# Sequence edits in a two-helix minibinder against ribosomal protein uS9

The target is uS9, a protein of the small ribosomal subunit. Its binding site lies mainly along one helix, which presents both nonpolar and polar side chains, and extends to a second helical segment and nearby loops. The binder is a 63-residue miniprotein with two helices. All structures here are computed, and the effect of each sequence change is inferred from prediction rather than measured.

Target sequence: MERIHATGRRKKSIARLFISKGKSEININSKSFEEYFPTAVSQFKLLQPLNLTNNLDQYSININVVGGGVNGQVEAIRLALAKALCVLNEENRKILKPDGLLTRDSRNVERKKYGRKKARKKFQFSKR

Starting binder sequence: DEEEDIEEELEELKEFYRQNVRIKERLKRESGSSSEIKSRIITAEIFLKKIESAIRKLEKKLQ

Here is the predicted structure of the unmutated complex.
């Protein structure tokens, strides 16, 4: 099986993911995923697409992620992983799509602040 | 403060647990008793048990 490459983007975060057969492991920016994301919730979120498609412990997964904060990076990786799983087996699309794992969460989940420069111009009477 | 960080992680983890309960319940509502659907329900239950174990470990740190 050739190495499969997929990308995911969430906010300012960009994840590039490579999946192949081999020793089961997940590495992020040359660290184990547990070391890179030490909280349990981040780790479970990363594993969710693999769990839903019953693909835990089957692949060597290597990830390069840049930009954004922890939440954005976790979401970008999860999206990239979901896309890669669809390339591996298109049937995974019908498993992952109903639970929203193939879409960027393009909603700006009610950002509490309008601190971005562009947002300041719209701030006056935009959405309230 | 370390206790506040644990409480925040615990709340996030409980919310993720609830989301995954909803996923399992959706799988149960899908028609048919195919071995694939049954396997996905079992895998979802195992995942929930792992999340629950992590919740219990965090709760012990707060006692």
């Amino acid at each position: 099986m050739e190495r499969i490459h997929a990308t995911g983007r969430r906010k300012k975060s960009i994840a590039r993911l490579f999946i192949s057969k081999g020793k089961s492991e997940i590495n992020i920016n040359s660290k184990s995923f547990e070391e890179y994301f030490p909280t349990a919730v981040s780790q479970f979120k990363l594993l969710q697409p693999l769990n839903l498609t019953n693909n835990l412990d089957q692949y060597s997964i290597n990830i390069n992620v840049v930009g954004g904060g922890v939440n954005g990076q976790v979401e970008a990786i999860r999206l990239a992983l979901a896309k890669a799983l669809c390339v591996l087996n298109e049937e995974n699309r019908k498993i992952l799509k109903p639970d929203g794992l193939l879409t960027r969460d393009s909603r700006n989940v009610e950002r509490k602040k309008y601190g971005r420069k562009k947002a300041r111009k719209k701030f006056q009477f935009s959405k309230r | 403060d370390e206790e506040e960080d644990i409480e925040e992680e615990l709340e996030e983890l409980k919310e993720f647990y609830r989301q995954n309960v909803r996923i399992k319940e959706r799988l149960k509502r899908e028609s048919g008793s195919s071995s694939e659907i049954k396997s996905r329900i079992i895998t979802a239950e195992i995942f929930l048990k792992k999340i629950e174990s992590a919740i219990r470990k965090l709760e012990k740190k707060l006692q």

In the starting complex, binder L13, F16, F47, K50, I51 and A54 surround target F44. At one end of the site, binder E9 hydrogen-bonds to the backbone of target A40. Binder N20 hydrogen-bonds to target Q48, and at the far end binder R26 forms a salt bridge with target D99.

Each variant is made from, and compared with, the best design so far, called the template. The starting design is the first template, and all edit positions refer to the binder.

## F to Y at position 16

The mutant with F to Y at position 16 should bind the target far less avidly than the template. Binder F16, on the first helix, lies against target F44, K45 and Q48. Tyrosine adds only a hydroxyl, yet the variant has no reliable predicted placement. The site may accommodate that extra polar group poorly, although there are no contacts to confirm this.

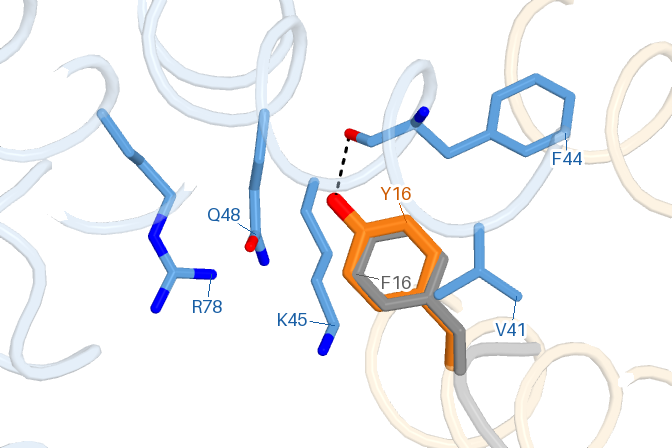
F to Y at position 16 near target F44, K45 and Q48, with the old side chain gray, the new one orange and target residues blue. In every panel, a dashed line is a polar contact in that particular model; the text follows the consensus of the predictions, so the two can differ.

## L to M at position 13, I to V at position 23, I to L at position 51

Per the model, these three edits probably lower affinity for the target substantially. All are conservative. Binder M13 still meets target A40, V41 and F44, and binder L51 still meets F44. Binder V23 keeps target D99 and adds L52, while binder E9 gains target V41. The contacts do not account for the decline, and the edits are dropped.

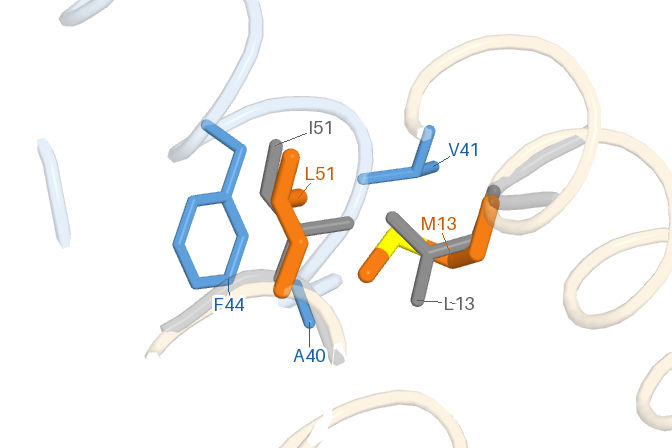
L to M at position 13 and I to L at position 51, with target A40, V41 and F44.

## F to V at position 16, E to L at position 36, F to L at position 47

Predicted binding after these edits moves sharply downward relative to the template. Binder V16 reaches only target K45, giving up F44 and Q48. Binder L47, on the second helix, keeps target F44 and N51 but also loses Q48, and the hydrogen bond from binder N20 to Q48 disappears. Position 36 loses only a faint contact with target I95. Two smaller side chains probably leave the center of the interface underfilled.

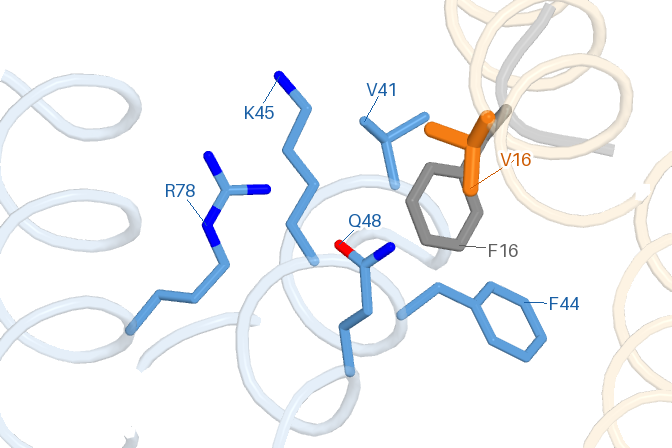
F to V at position 16, with target V41, F44, K45 and Q48.

## E to D at position 9, R to Y at position 26, A to G at position 44

Following these edits, the target is expected to be bound much worse than by the template. The binder shifts. Its D9 merely grazes target V41, whereas E9 engaged T39 and the A40 backbone. Binder Y26 rests on target P98 in place of the salt bridge to D99. Binder G44, like the alanine, hardly reaches target N51, and glycine generally destabilizes helices. Polar anchors at both ends vanish together, so no single edit can be blamed.

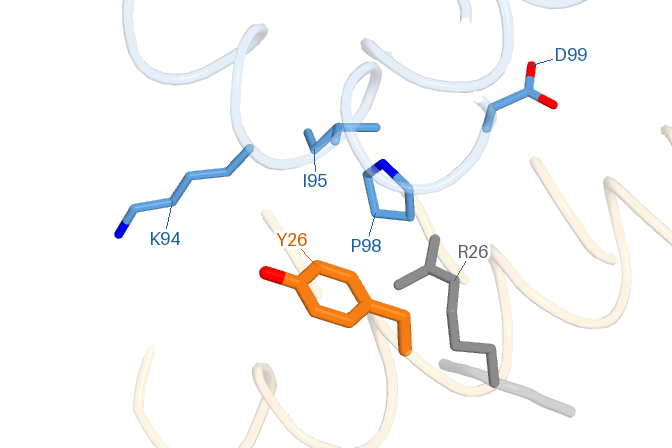
R to Y at position 26, with target I95, P98 and D99.

## R to D at position 26

The mutant with R to D at position 26 should bind the target less avidly than the template. Binder R26 pairs with target D99, whereas the short, negative aspartate makes no lasting contact. Binder L13 also loses its contact with target F44. Because this edit stands alone, it suggests that a long, positive side chain here helps seat the first helix.

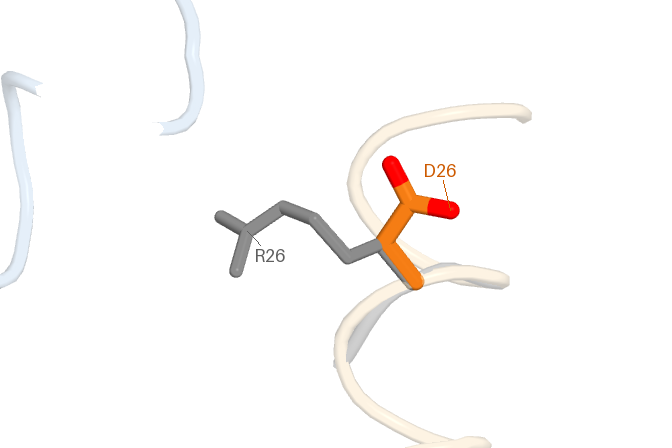
R to D at position 26, with no target residue near enough to be drawn.

## R to M at position 26, T to A at position 43, F to Y at position 47

Per the model, this combination probably causes a large drop in affinity. Uncharged binder M26 gives up the salt bridge and only brushes target P98, and binder A43 loosens the contact with target N51. Binder Y47 retains target F44, Q48 and N51 and adds hydrogen bonds to the backbone of F44 and Q48, but the binder moves. The new bonds apparently do not offset the losses, and the hydroxyl may itself contribute to the displacement.

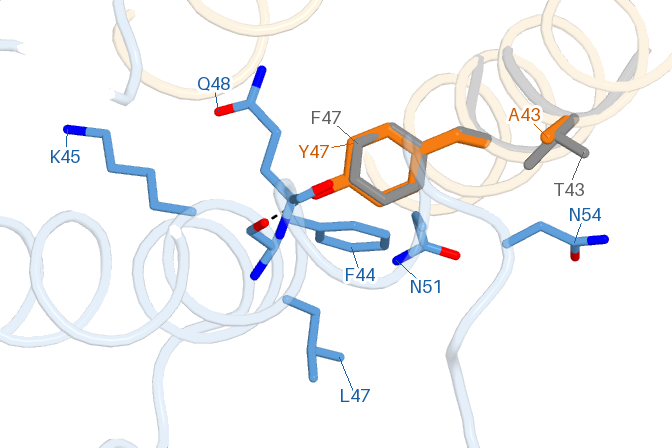
F to Y at position 47 and T to A at position 43, with target F44, Q48, N51 and N54.

## L to Y at position 13, F to D at position 16, N to K at position 20

Relative to the template, modelled binding after these edits falls steeply. No dependable complex is predicted. In the template, these residues form a stripe along the first helix that runs from target A40 and V41 past F44 to Q48. Adding bulk at one position and charge at the other two plausibly spoils the fit to this largely uncharged surface.

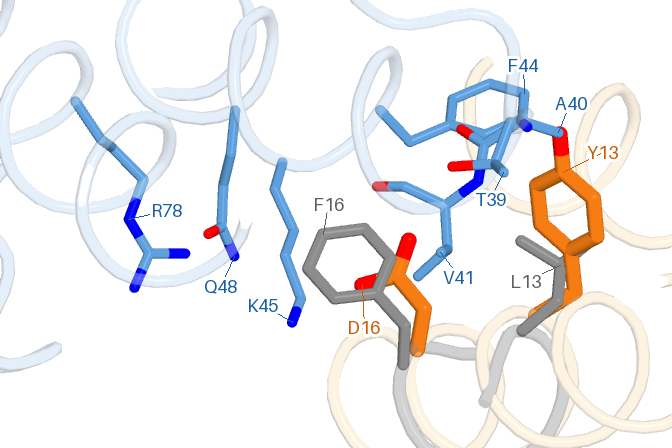
F to D at position 16 and L to Y at position 13, with target A40, V41, F44, K45 and Q48.

## A to Q at position 44

Following A to Q at position 44, the target is predicted to be bound better than by the template. Binder A44, on the second helix, makes only marginal contact with target N51. Glutamine is long enough to hydrogen-bond to that residue and is well suited to a helix. The new bond is the likely source of the gain. This variant becomes the template, carrying Q44 forward.

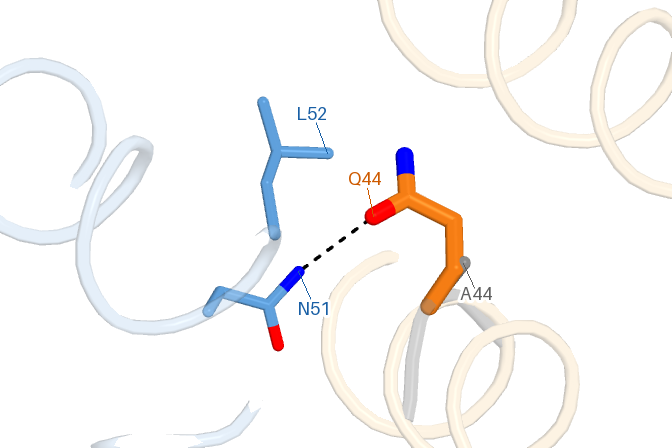
A to Q at position 44, with target N51 and L52.

## E to I at position 12, R to V at position 26, R to I at position 40

This triple mutant should bind the target less avidly than the template. Binder I12 keeps the contact with target V41. Binder V26 exchanges the D99 salt bridge for contacts with target L101 and D105, and binder I40 moves from target I95 to L52. As the binder repositions, its I23 loses target L52 and D99, and its T43 loses target N51. The new nonpolar contacts seem a poor substitute for those of the arginines.

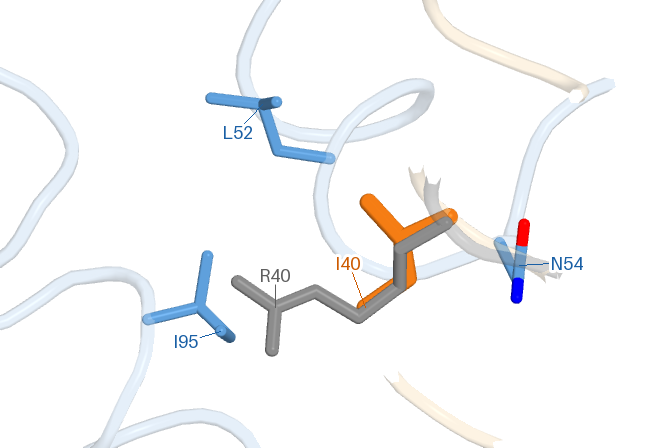
R to I at position 40, with target L52, N54 and I95.

## E to I at position 12, Q to N at position 44, K to G at position 50

Per the model, these edits probably weaken affinity greatly. Binder N44, one methylene shorter than glutamine, no longer hydrogen-bonds to target N51, which suggests that reach matters. Binder I12 hardly meets target V41. Binder G50 removes the lysine chain that lay against target F44, and binder L13 and A54 also lose F44. Uncovering that ring probably adds to the cost.

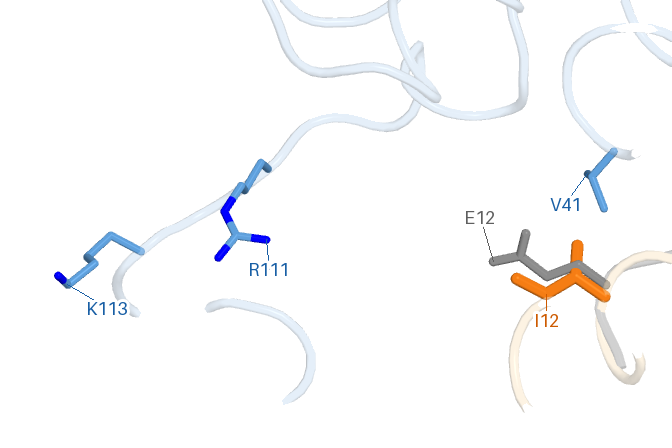
E to I at position 12, with target V41, R111 and K113.

## F to Y at position 16, in the Q44 template

Per the model, binding after F to Y at position 16 moves downward relative to the template. In this background a complex is predicted. Binder Y16 keeps target F44, K45 and Q48, adds V41, and hydrogen-bonds to Q48 and the F44 backbone. However, the binder shifts and its F47 loses target L47. The hydroxyl appears to find partners only by disturbing the surrounding fit, so F16 stays.

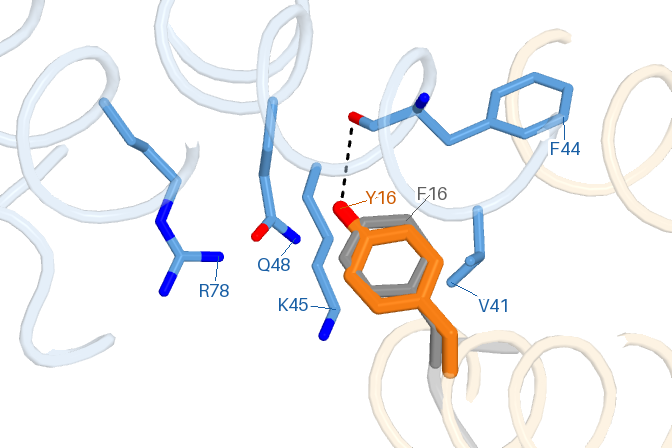
F to Y at position 16, with target V41, F44, K45 and Q48.

## E to S at position 8, E to T at position 11, R to M at position 22

Following these edits, the target should be bound about as well as by the template. All three lie on the first helix, outside the main interface. Binder E8 has only a glancing contact with target K113, which serine loses, and positions 11 and 22 have no persistent contact before or after. That probably explains the tolerance. The template is unchanged.

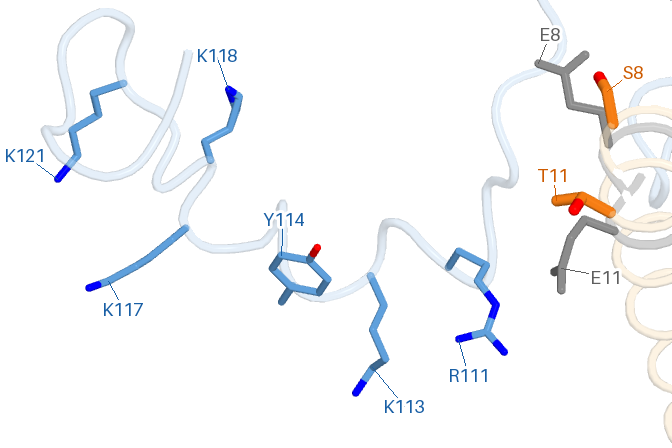
E to S at position 8 and E to T at position 11, with target R111, K113 and Y114.

## E to S at position 12, F to R at position 47, K to R at position 50

This mutant should bind the target far less avidly than the template. Its position on the target cannot be predicted with confidence. In the template, binder E12 contacts target V41, binder K50 contacts target F44, and binder F47 spans target F44, L47, Q48 and N51. Replacing that central ring with a charged group is the most plausible cause, though it is not tested alone.

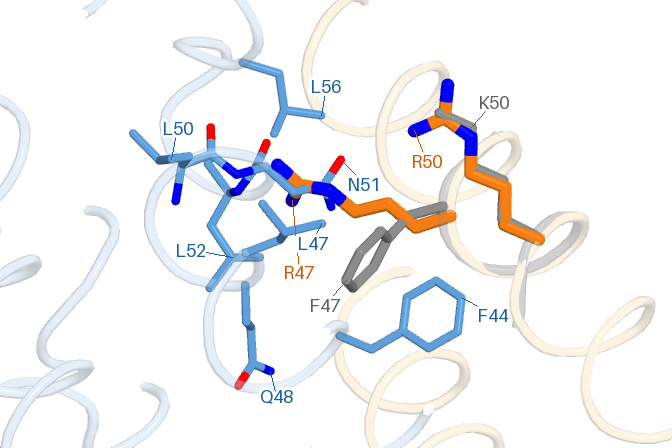
F to R at position 47 and K to R at position 50, with target F44, L47, Q48 and N51.

## F to R at position 16, Q to T at position 19, Q to W at position 44

Per the model, these edits probably reduce affinity by a wide margin. No trustworthy placement emerges. Binder R16 would put a positive charge where phenylalanine lay against target F44 and the positive K45. Binder W44 replaces the amide that bonded to target N51 with a bulky ring. Either could be responsible, whereas binder Q19 has no regular contact to lose.

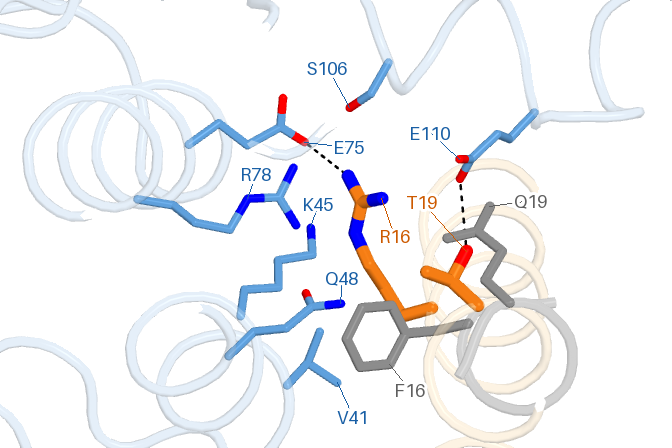
F to R at position 16 and Q to T at position 19, with target K45, Q48 and R78.

## E to L at position 4, L to F at position 13, F to W at position 16

Predicted binding after these edits moves far below that of the template. The complex is again undefined. Binder position 4 lies outside the interface, but L13 and F16 sit a helical turn apart and both meet target F44. Enlarging both probably overcrowds the site, suggesting that nonpolar character is insufficient without the appropriate size.

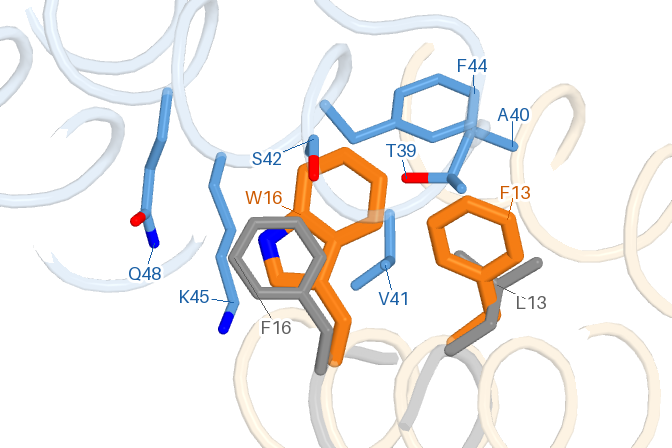
F to W at position 16 and L to F at position 13, with target A40, V41, F44 and K45.

## E to L at position 12, E to A at position 36, I to M at position 51

Following these edits, the target is expected to be bound better than by the template. Binder L12 offers target V41 a nonpolar partner in place of glutamate, and flexible binder M51 retains the contact with target F44. Position 36 stays clear of the target, while binder T43 loses its contact with target N51 and a hydrogen bond to N54. A better nonpolar fit may explain the gain, but the contributions cannot be separated. All three edits enter the template.

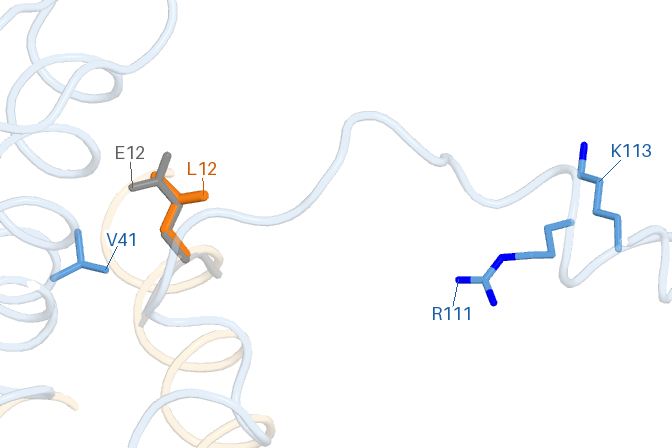
E to L at position 12, with target V41, R111 and K113.

## D to S at position 1, E to D at position 9, S to A at position 53

This triple mutant should bind the target more avidly than the template. Binder E9 lies against target T39 and hydrogen-bonds to the A40 backbone. D9 keeps both interactions, packs against A40 and adds a bond to the V41 backbone, as expected of a carboxylate capping the start of a helix. Binder positions 1 and 53 do not engage the target, though alanine may stabilize the second helix. D9 is the likeliest contributor, but it made no such bonds in the earlier variant with Y26 and G44, so context appears to matter. All three edits are carried forward.

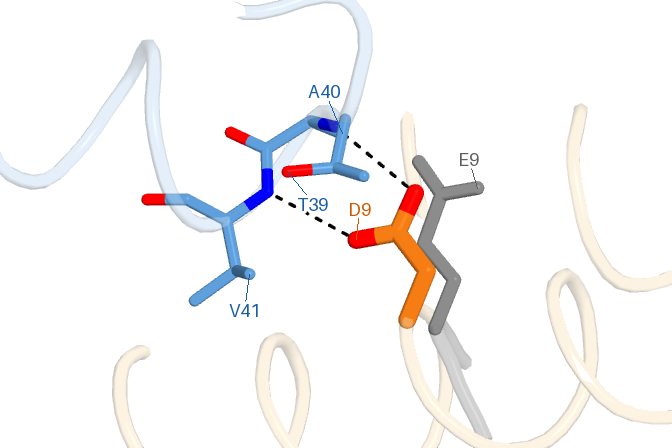
E to D at position 9, with target T39, A40 and V41.

## L to R at position 12, S to K at position 39, Q to E at position 44

Per the model, these edits probably leave affinity essentially unaltered. Binder E44 preserves the hydrogen bond to target N51. Binder R12 still contacts target V41 but brings a like charge near K45, and binder K39 loses a slight contact with target N54. Binder D9 loses its backbone bonds, while binder K14 gains target F123 and binder Y17 gains F123 and F125. Gains and losses may cancel, and the template is retained.

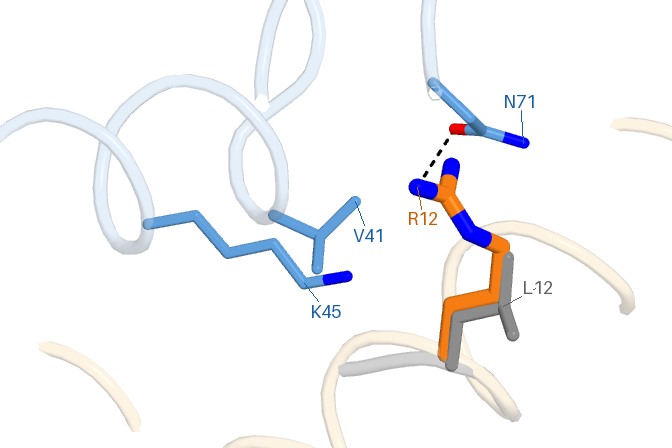
L to R at position 12, with target V41, K45 and N71.

## L to Y at position 12, F to E at position 16, S to N at position 39

Relative to the template, computed binding after these edits drops markedly. Binder E16 contacts only target K45, abandoning F44 and Q48. Binder Y12 scarcely reaches target V41, and binder N39 has no stable contact. The binder shifts, and its D9 loses target T39 and both backbone bonds. An opposite charge beside K45 seems unable to replace the aromatic ring.

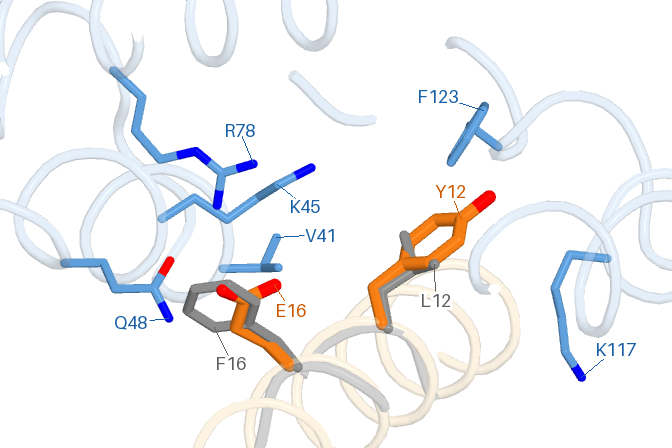
F to E at position 16 and L to Y at position 12, with target V41, K45 and Q48.

## The best design and what the target favors

The best design is the template that combines S1, D9, L12, A36, Q44, M51 and A53. It has a confidently predicted interface and is expected to bind far better than the starting design.

Final binder sequence: SEEEDIEEDLELLKEFYRQNVRIKERLKRESGSSSAIKSRIITQEIFLKKMEAAIRKLEKKLQ

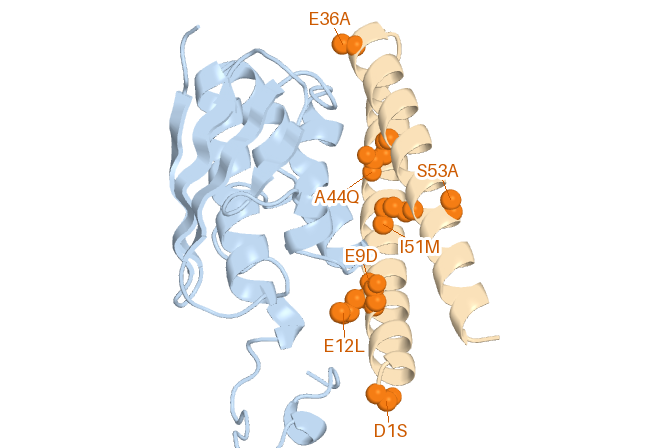
The whole final complex, with the target pale blue, the binder pale orange and the side chains that differ from the start as orange spheres.

The predictions favor a close-fitting nonpolar cluster around target F44, built from binder L13, F16, F47, M51, A54 and the aliphatic part of K50. Phenylalanine at position 16 has the clearest support, since even tyrosine alone lowers predicted affinity. Every variant altering L13 or F47 also fares much worse, though always alongside other edits. Leucine at binder position 12 suits target V41, but a variant with arginine there is tolerated.

Around this core, the predictions favor polar side chains of suitable length. Binder D9 caps the backbone at target A40 and V41, binder N20 bonds to target Q48, and binder R26 pairs with target D99, near where binder I23 and R40 cover target L52 and I95. Binder position 44 needs the reach to bond to target N51, which glutamine and glutamate provide and asparagine does not.

The changes to avoid are shrinking, enlarging or charging the central phenylalanines, removing the positive charge at position 26, and placing glycine in the second helix's binding face. Additional hydrogen bonds bring no predicted benefit in the variants where the binder is displaced. Peripheral binder positions such as 8, 11 and 22 appear the most open to change.